The binder covers a mostly charged and polar surface of an MGMT family protein from Geoglobus ahangari, where a helix meets neighbouring loops and aromatic side chains lie among the charges.

The target sequence is: MLERIIVKWDPSFVLEVEKGTVKRAYFGNEGDEIITTDFSKKLKKELRKYFKGTTTDFEWVNVEYPKSSERILKEVRKIPFGKTVTYGDLAKRLRTSPRAVGVALRMNRIPVIIPCHRVVAKRGLGGYSYGIEIKRKLLSLENP

The starting nanobody is: EVQLVESGGGLVQAGGSLRLSCVASGITISSNAMAWYRQPPGNERDWVATIYKSLKIYADSVKGRFTVSRDNAKNTLYLQMNSLEPEDTATYYCWDVTNSIWGQGTLVTVSS

Predicted complex (target, then binder):
Amino acid sequence: MLERIIVKWDPSFVLEVEKGTVKRAYFGNEGDEIITTDFSKKLKKELRKYFKGTTTDFEWVNVEYPKSSERILKEVRKIPFGKTVTYGDLAKRLRTSPRAVGVALRMNRIPVIIPCHRVVAKRGLGGYSYGIEIKRKLLSLENP
Amino acid sequence: EVQLVESGGGLVQAGGSLRLSCVASGITISSNAMAWYRQPPGNERDWVATIYKSLKIYADSVKGRFTVSRDNAKNTLYLQMNSLEPEDTATYYCWDVTNSIWGQGTLVTVSS
Repeated sequence: MLERIIVKWDPSFVLEVEKGTVKRAYFGNEGDEIITTDFSKKLKKELRKYFKGTTTDFEWVNVEYPKSSERILKEVRKIPFGKTVTYGDLAKRLRTSPRAVGVALRMNRIPVIIPCHRVVAKRGLGGYSYGIEIKRKLLSLENP
Repeated sequence: EVQLVESGGGLVQAGGSLRLSCVASGITISSNAMAWYRQPPGNERDWVATIYKSLKIYADSVKGRFTVSRDNAKNTLYLQMNSLEPEDTATYYCWDVTNSIWGQGTLVTVSS
């Protein structure tokens, strides 16, 4: 059963869930909300807290990773609410290159839950697949 | 070799209790997000509970009846199930959310 969670923000945040697993997330409206499981009900409640600026942990949320990026994206999930790391620092932790980190972040189909917005350049925000304005808003939300 | 092995399932009367265990080997689970899922006969797996650090969260259908916990010294995850109902009949799986690893499952049957 495919579920769709819509969390009000500017823009709205949408998640697609199947069998207790987040498959995809994005910003903007798409379709109708469909919530049929306790997993999705709880996830929506926690996301509403997050978008109000409350410190919220999503490490409990099961997600579908792109196979080639899974290792890097799992490390990204360890970056705490309100904290950031650089591409270079993350690359050193994983014994890989900043370019490989950048590629993996662009492959992230599940923003916020996998908090790629918390990975920044040494000077400035760096890029963000969902738009630099959204990245800035997420970082401000977490550290006003 | 990494394994999660569930145990403690069985046949129980409605209103009864069971304690499920999930023993991890090949990994340490003390800092991982760990979950219980269940699959009723003929249905899809559905989330039951998650524990991560001090966070314990539950599906509404089991809140107040089930308690998730862990014993880090024994590298073991638990699910205490009280006030069991026939609708709780399922194969119960532990899931290491952090490492994406399923256990093999343990069957719980609740009869009237």

Numbering runs sequentially along each chain, without an antibody scheme. All structures and outcomes here are computed predictions, untested by experiment. Each round makes replacements in the baseline, the best design so far.

Is it correct to say that A33K/T50W outperforms the baseline in binding the target? No, it is predicted to underperform. The binder's Ala33 in CDR1 grazes target Glu59, and its Thr50 in CDR2 rests against target Trp60. Lysine could complement the glutamate, but the variant has no reliable placement, perhaps because the larger side chains crowd this loop.

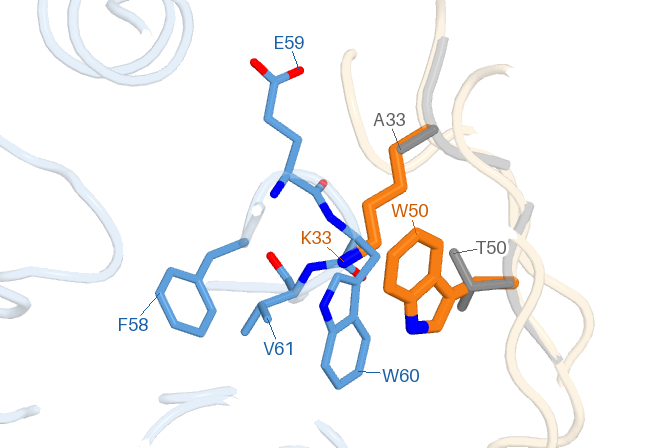
T50W/A33K laid onto the baseline pose, with old side chains gray, new ones orange, and target Phe58, Glu59, Trp60 and Val61 blue. In every panel, a dashed line is a polar contact in that particular model; the text goes by what most predictions agree on, which may be fewer bonds.

Which binds more tightly, Y52K/A59E or the baseline? The baseline, by prediction. In CDR2, Tyr52 lies against target Asp57 and Glu59, and Ala59 against target Asp38. The variant's position is uncertain. Lysine suits acidic neighbours but gives up the ring's broad surface, while the new glutamate may repel Asp38.

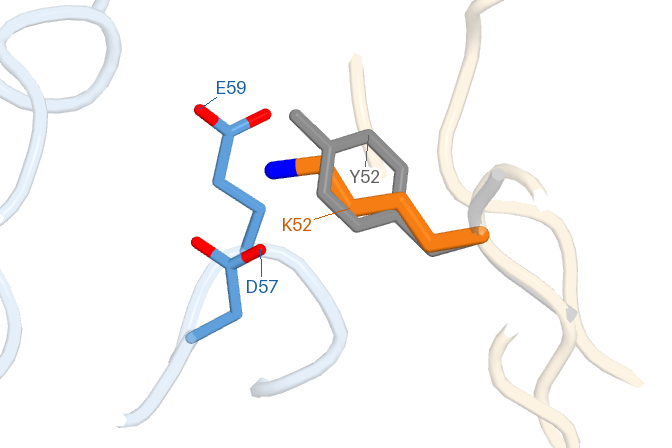
Y52K laid onto the baseline pose beside target Asp57 and Glu59.

How does Y52F/L55S change affinity? It probably lowers it. Binder Tyr52 loses its hydroxyl beside the target's acidic loop, while Leu55, also in CDR2, has no lasting contact to lose. With no clear binding arrangement for the variant, the loss of a polar group is only a possible cause.

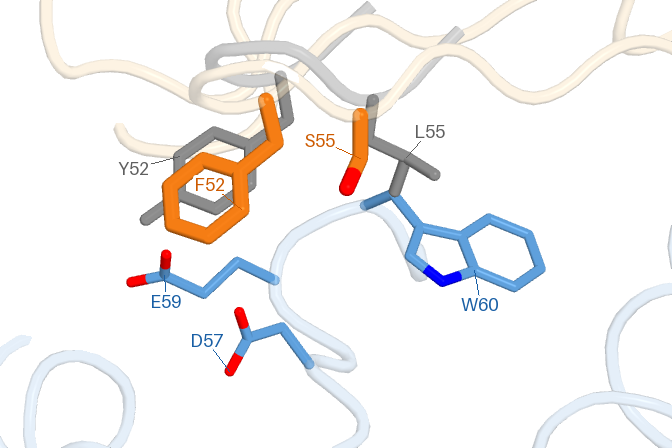
Y52F/L55S with target Asp57, Glu59 and Trp60.

Does A33R/S100M outperform the baseline? No, its predicted binding is weaker. Binder Ala33 only brushes target Glu59, as Ser100 in CDR3 does target Glu70 and Lys74. Longer side chains might extend these contacts, but the variant finds no dependable fit, and the old contacts do not explain why.

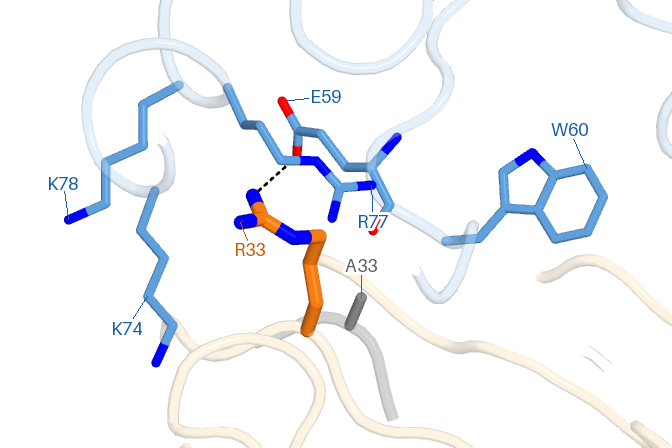
A33R with target Glu59, Trp60, Lys74, Arg77 and Lys78.

Compare L55F/V97F with the baseline: which binds more tightly? The baseline is expected to. One ring replaces binder Leu55, which lacks a steady partner, and the other replaces Val97 in CDR3, which skims the target loop from Glu59 to Asn62. The complex is poorly defined, and phenylalanine may be too bulky beside that loop.

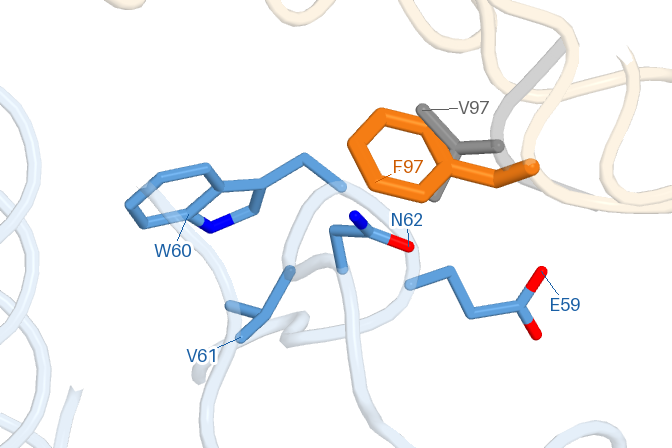
V97F laid onto the baseline pose beside target Glu59 through Asn62.

What does T50W/I57Y do to affinity? It probably lowers it. Thr50 and Ile57 in CDR2 both touch target Trp60, and Ile57 also meets target Lys42. The variant cannot be placed with confidence, possibly because two large rings overfill the space around Trp60.

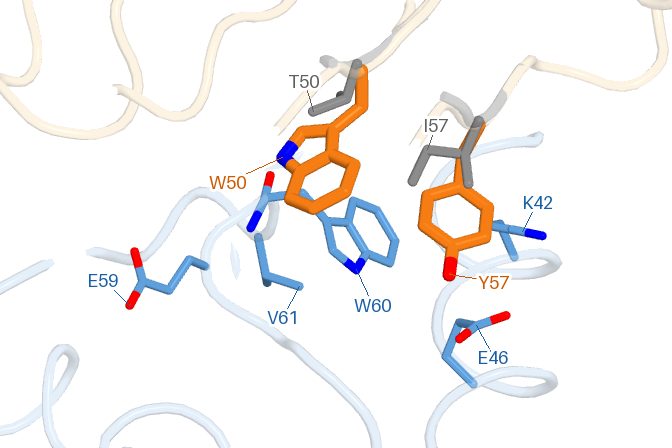
T50W/I57Y laid onto the baseline pose near target Lys42, Glu46 and Trp60.

Is it correct that I57L/W95S outperforms the baseline? Yes, it is predicted to bind better. Binder Leu57 keeps the contacts with target Lys42 and Trp60, while Ser95 in CDR3 only grazes target Asn62, against which the tryptophan rested. In the framework, Tyr37 gains a hydrogen bond to Asn62, and Asp46 meets target Asp38 and hydrogen-bonds to the backbone of target Phe39. Removing the bulky ring may let the framework settle closer, although neither replacement is tested alone. Both enter the baseline.

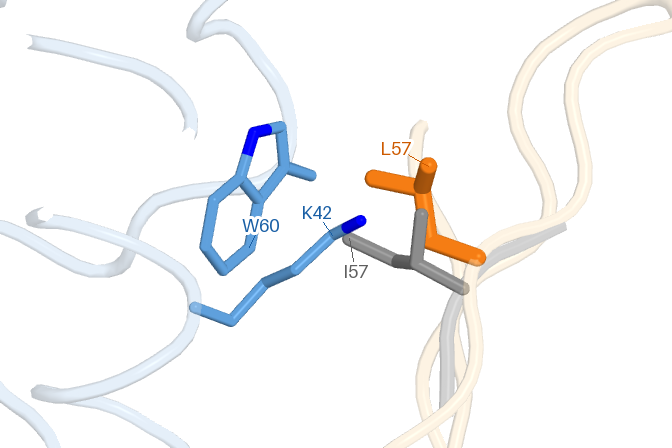
I57L with target Lys42 and Trp60.

Which binds more tightly, V97R/N99Y or this new baseline? The baseline, by a wide predicted margin. In CDR3, Val97 now sits against target Trp60, Val61 and Asn62, and Asn99 lightly touches target Lys74. The variant has no settled position. A long, charged arginine may fit poorly in valine's place, though the tyrosine could also contribute.

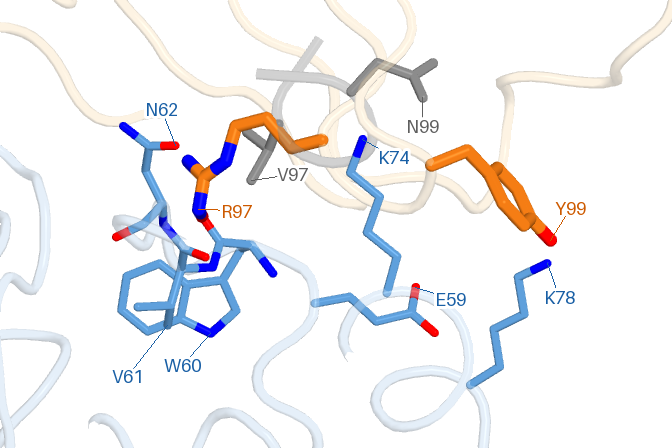
V97R/N99Y with target Glu59 through Asn62, Lys74 and Lys78.

How does L57I/V97N change affinity? It probably lowers it. Binder Ile57 retains target Lys42 and Trp60, but Asn97 only skims the loop that valine rested on, and framework Glu44 loses contact with target Met1. The looser fit suggests that a polar amide substitutes poorly for valine's compact, nonpolar surface.

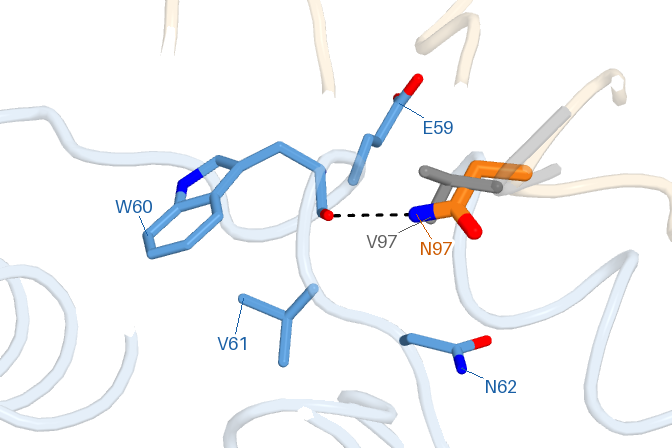
V97N with target Glu59, Trp60, Val61 and Asn62.

Does A33M/Y52F outperform the baseline? No, it is predicted to bind far worse. Binder Tyr52 hydrogen-bonds to target Glu59 in this baseline, which a phenylalanine side chain cannot do. Methionine adds bulk where binder Ala33 brushes target Glu59 and Trp60. Either could matter, as the variant yields no trustworthy arrangement.

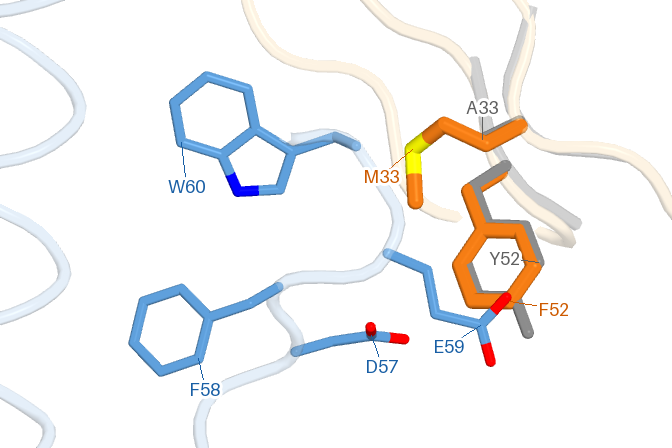
A33M/Y52F laid onto the baseline pose beside target Asp57 through Trp60.

Compare T50Y/V97I with the baseline: which binds more tightly? The predictions strongly favor the baseline. Binder Thr50 and Val97 both lie against target Trp60, and both replacements add volume. The variant's placement is unresolved, but crowding would also fit the earlier results with tryptophan at position 50.

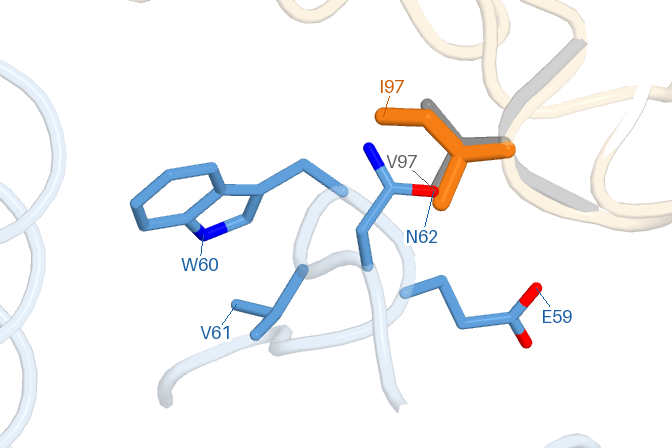
V97I laid onto the baseline pose beside target Glu59 through Asn62.

What does L55G/L57I do to affinity? It probably raises it greatly. Binder Gly55, like the leucine, has no steady partner, while Ile57 reaches target Glu46 as well as Lys42 and Trp60. Binder Ser54 gains a hydrogen bond to target Asp57, and binder Tyr52 and Glu44 gain contacts with target Trp60 and Lys19, respectively. In exchange, Tyr52 loses its hydrogen bond to target Glu59, and binder Val97 no longer rests on Trp60.

Glycine may let CDR2 adopt a better-fitting turn. Since Ile57 also appears in weaker designs, Gly55 is a plausible contributor, though it is never tested alone. Both replacements are carried forward.

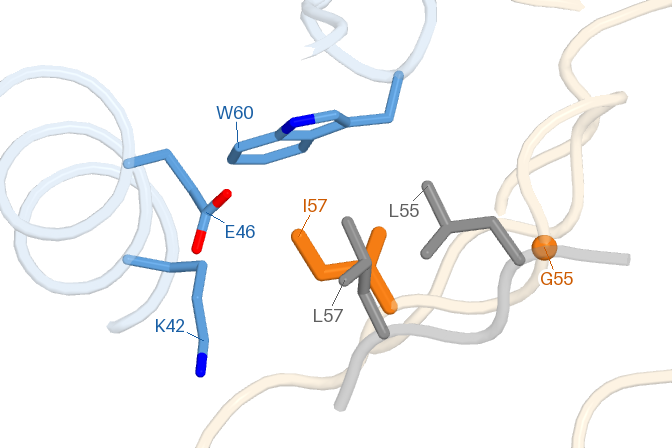
L57I/L55G with target Lys42, Glu46 and Trp60.

Is it correct to say that G55I/V97N outperforms this baseline? No, its predicted binding is far weaker. Binder Gly55 makes no lasting contact, and Val97 leans on target Asn62. The variant lacks a convincing fit. Branched isoleucine may restrict the CDR2 turn, while asparagine may again weaken CDR3 packing.

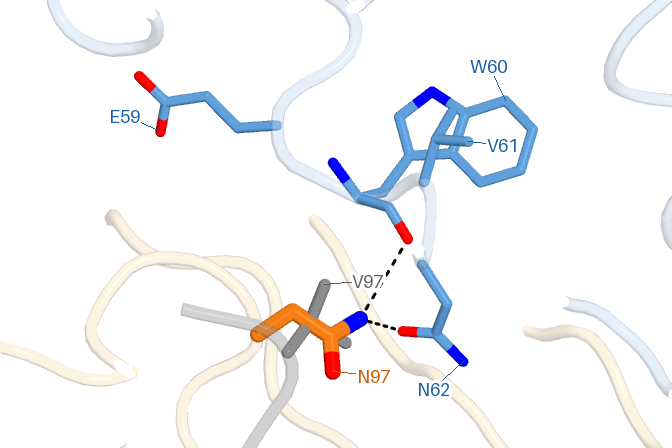
V97N beside target Glu59 through Asn62.

Which binds more tightly, I57F/V97S or the baseline? The baseline is expected to, by far. Binder Ile57 fits among target Lys42, Glu46 and Trp60, where a rigid ring may be too large, and serine offers target Asn62 less surface than binder Val97 does. These remain inferences, since the variant's position is unclear.

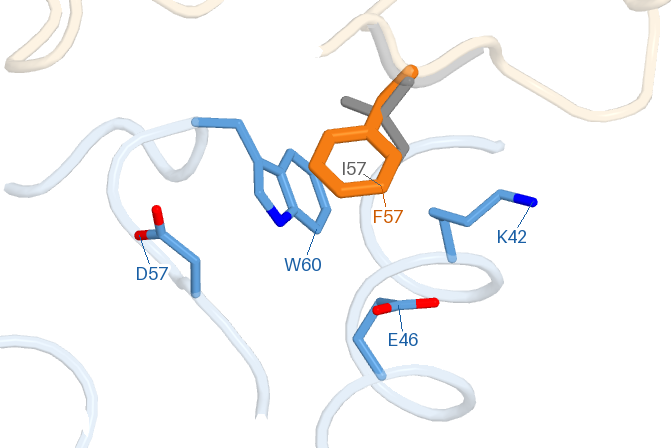
I57F laid onto the baseline pose near target Lys42, Glu46, Asp57 and Trp60.

How does T50V/Y52Q change affinity? It probably lowers it sharply. Valine keeps the size of binder Thr50 beside target Trp60 but lacks its hydroxyl, and glutamine removes the binder's Tyr52 ring from target Asp57, Glu59 and Trp60. No reliable complex emerges, and either loss could be responsible.

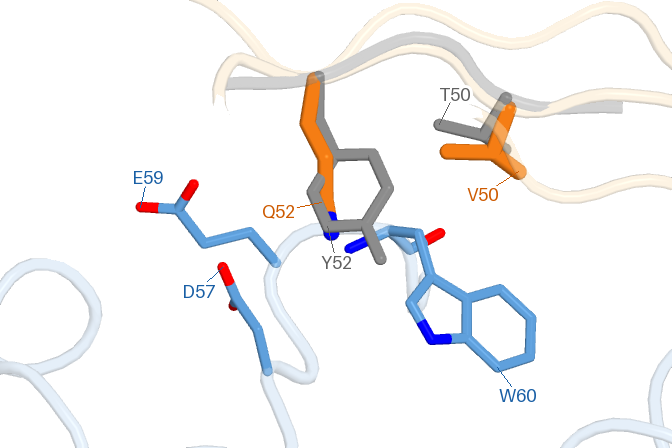
Y52Q/T50V laid onto the baseline pose near target Asp57, Glu59 and Trp60.

The best design overall is L55G/W95S, with position 57 back at its original isoleucine. Its interface is confidently modelled, and it is predicted to bind far better than the start.

Its sequence is: EVQLVESGGGLVQAGGSLRLSCVASGITISSNAMAWYRQPPGNERDWVATIYKSGKIYADSVKGRFTVSRDNAKNTLYLQMNSLEPEDTATYYCSDVTNSIWGQGTLVTVSS

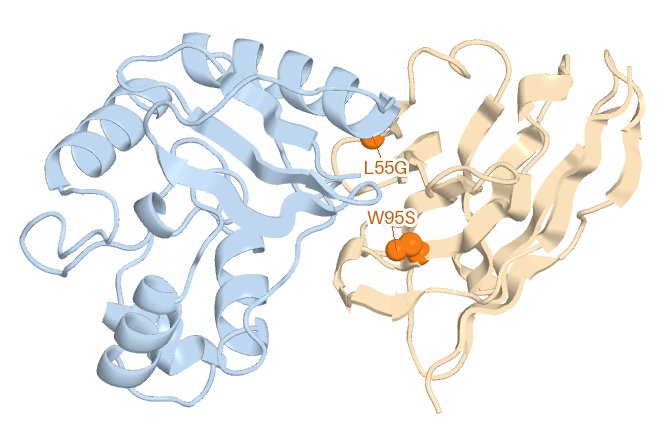
The whole final complex, with the target pale blue, the binder pale orange and L55G/W95S as orange spheres.

Against this target, the predictions favor surrounding its Trp60 with the binder's aromatic Trp47 and Tyr52, small Thr50 and aliphatic Ile57, while compact Val97 rests on target Asn62. Polar contacts frame that core. Binder Lys53 forms a salt bridge with target Glu59, as binder Asp60 does with target Lys42 and Lys45. Binder Ser54 and Ser61 hydrogen-bond to target Asp57 and Asp38, respectively, and framework Tyr37, Glu44 and Asp46 to the target backbone. These polar positions and Trp47 are never varied, so their roles rest on the modelled structure alone.

The predictions also favor small residues at binder positions 55 and 95, glycine and serine together, which may help their neighbours fit. They disfavor variants that enlarge Ala33, put rings at 50 or 57, or replace Tyr52 or Val97, although each of these warnings comes from paired replacements.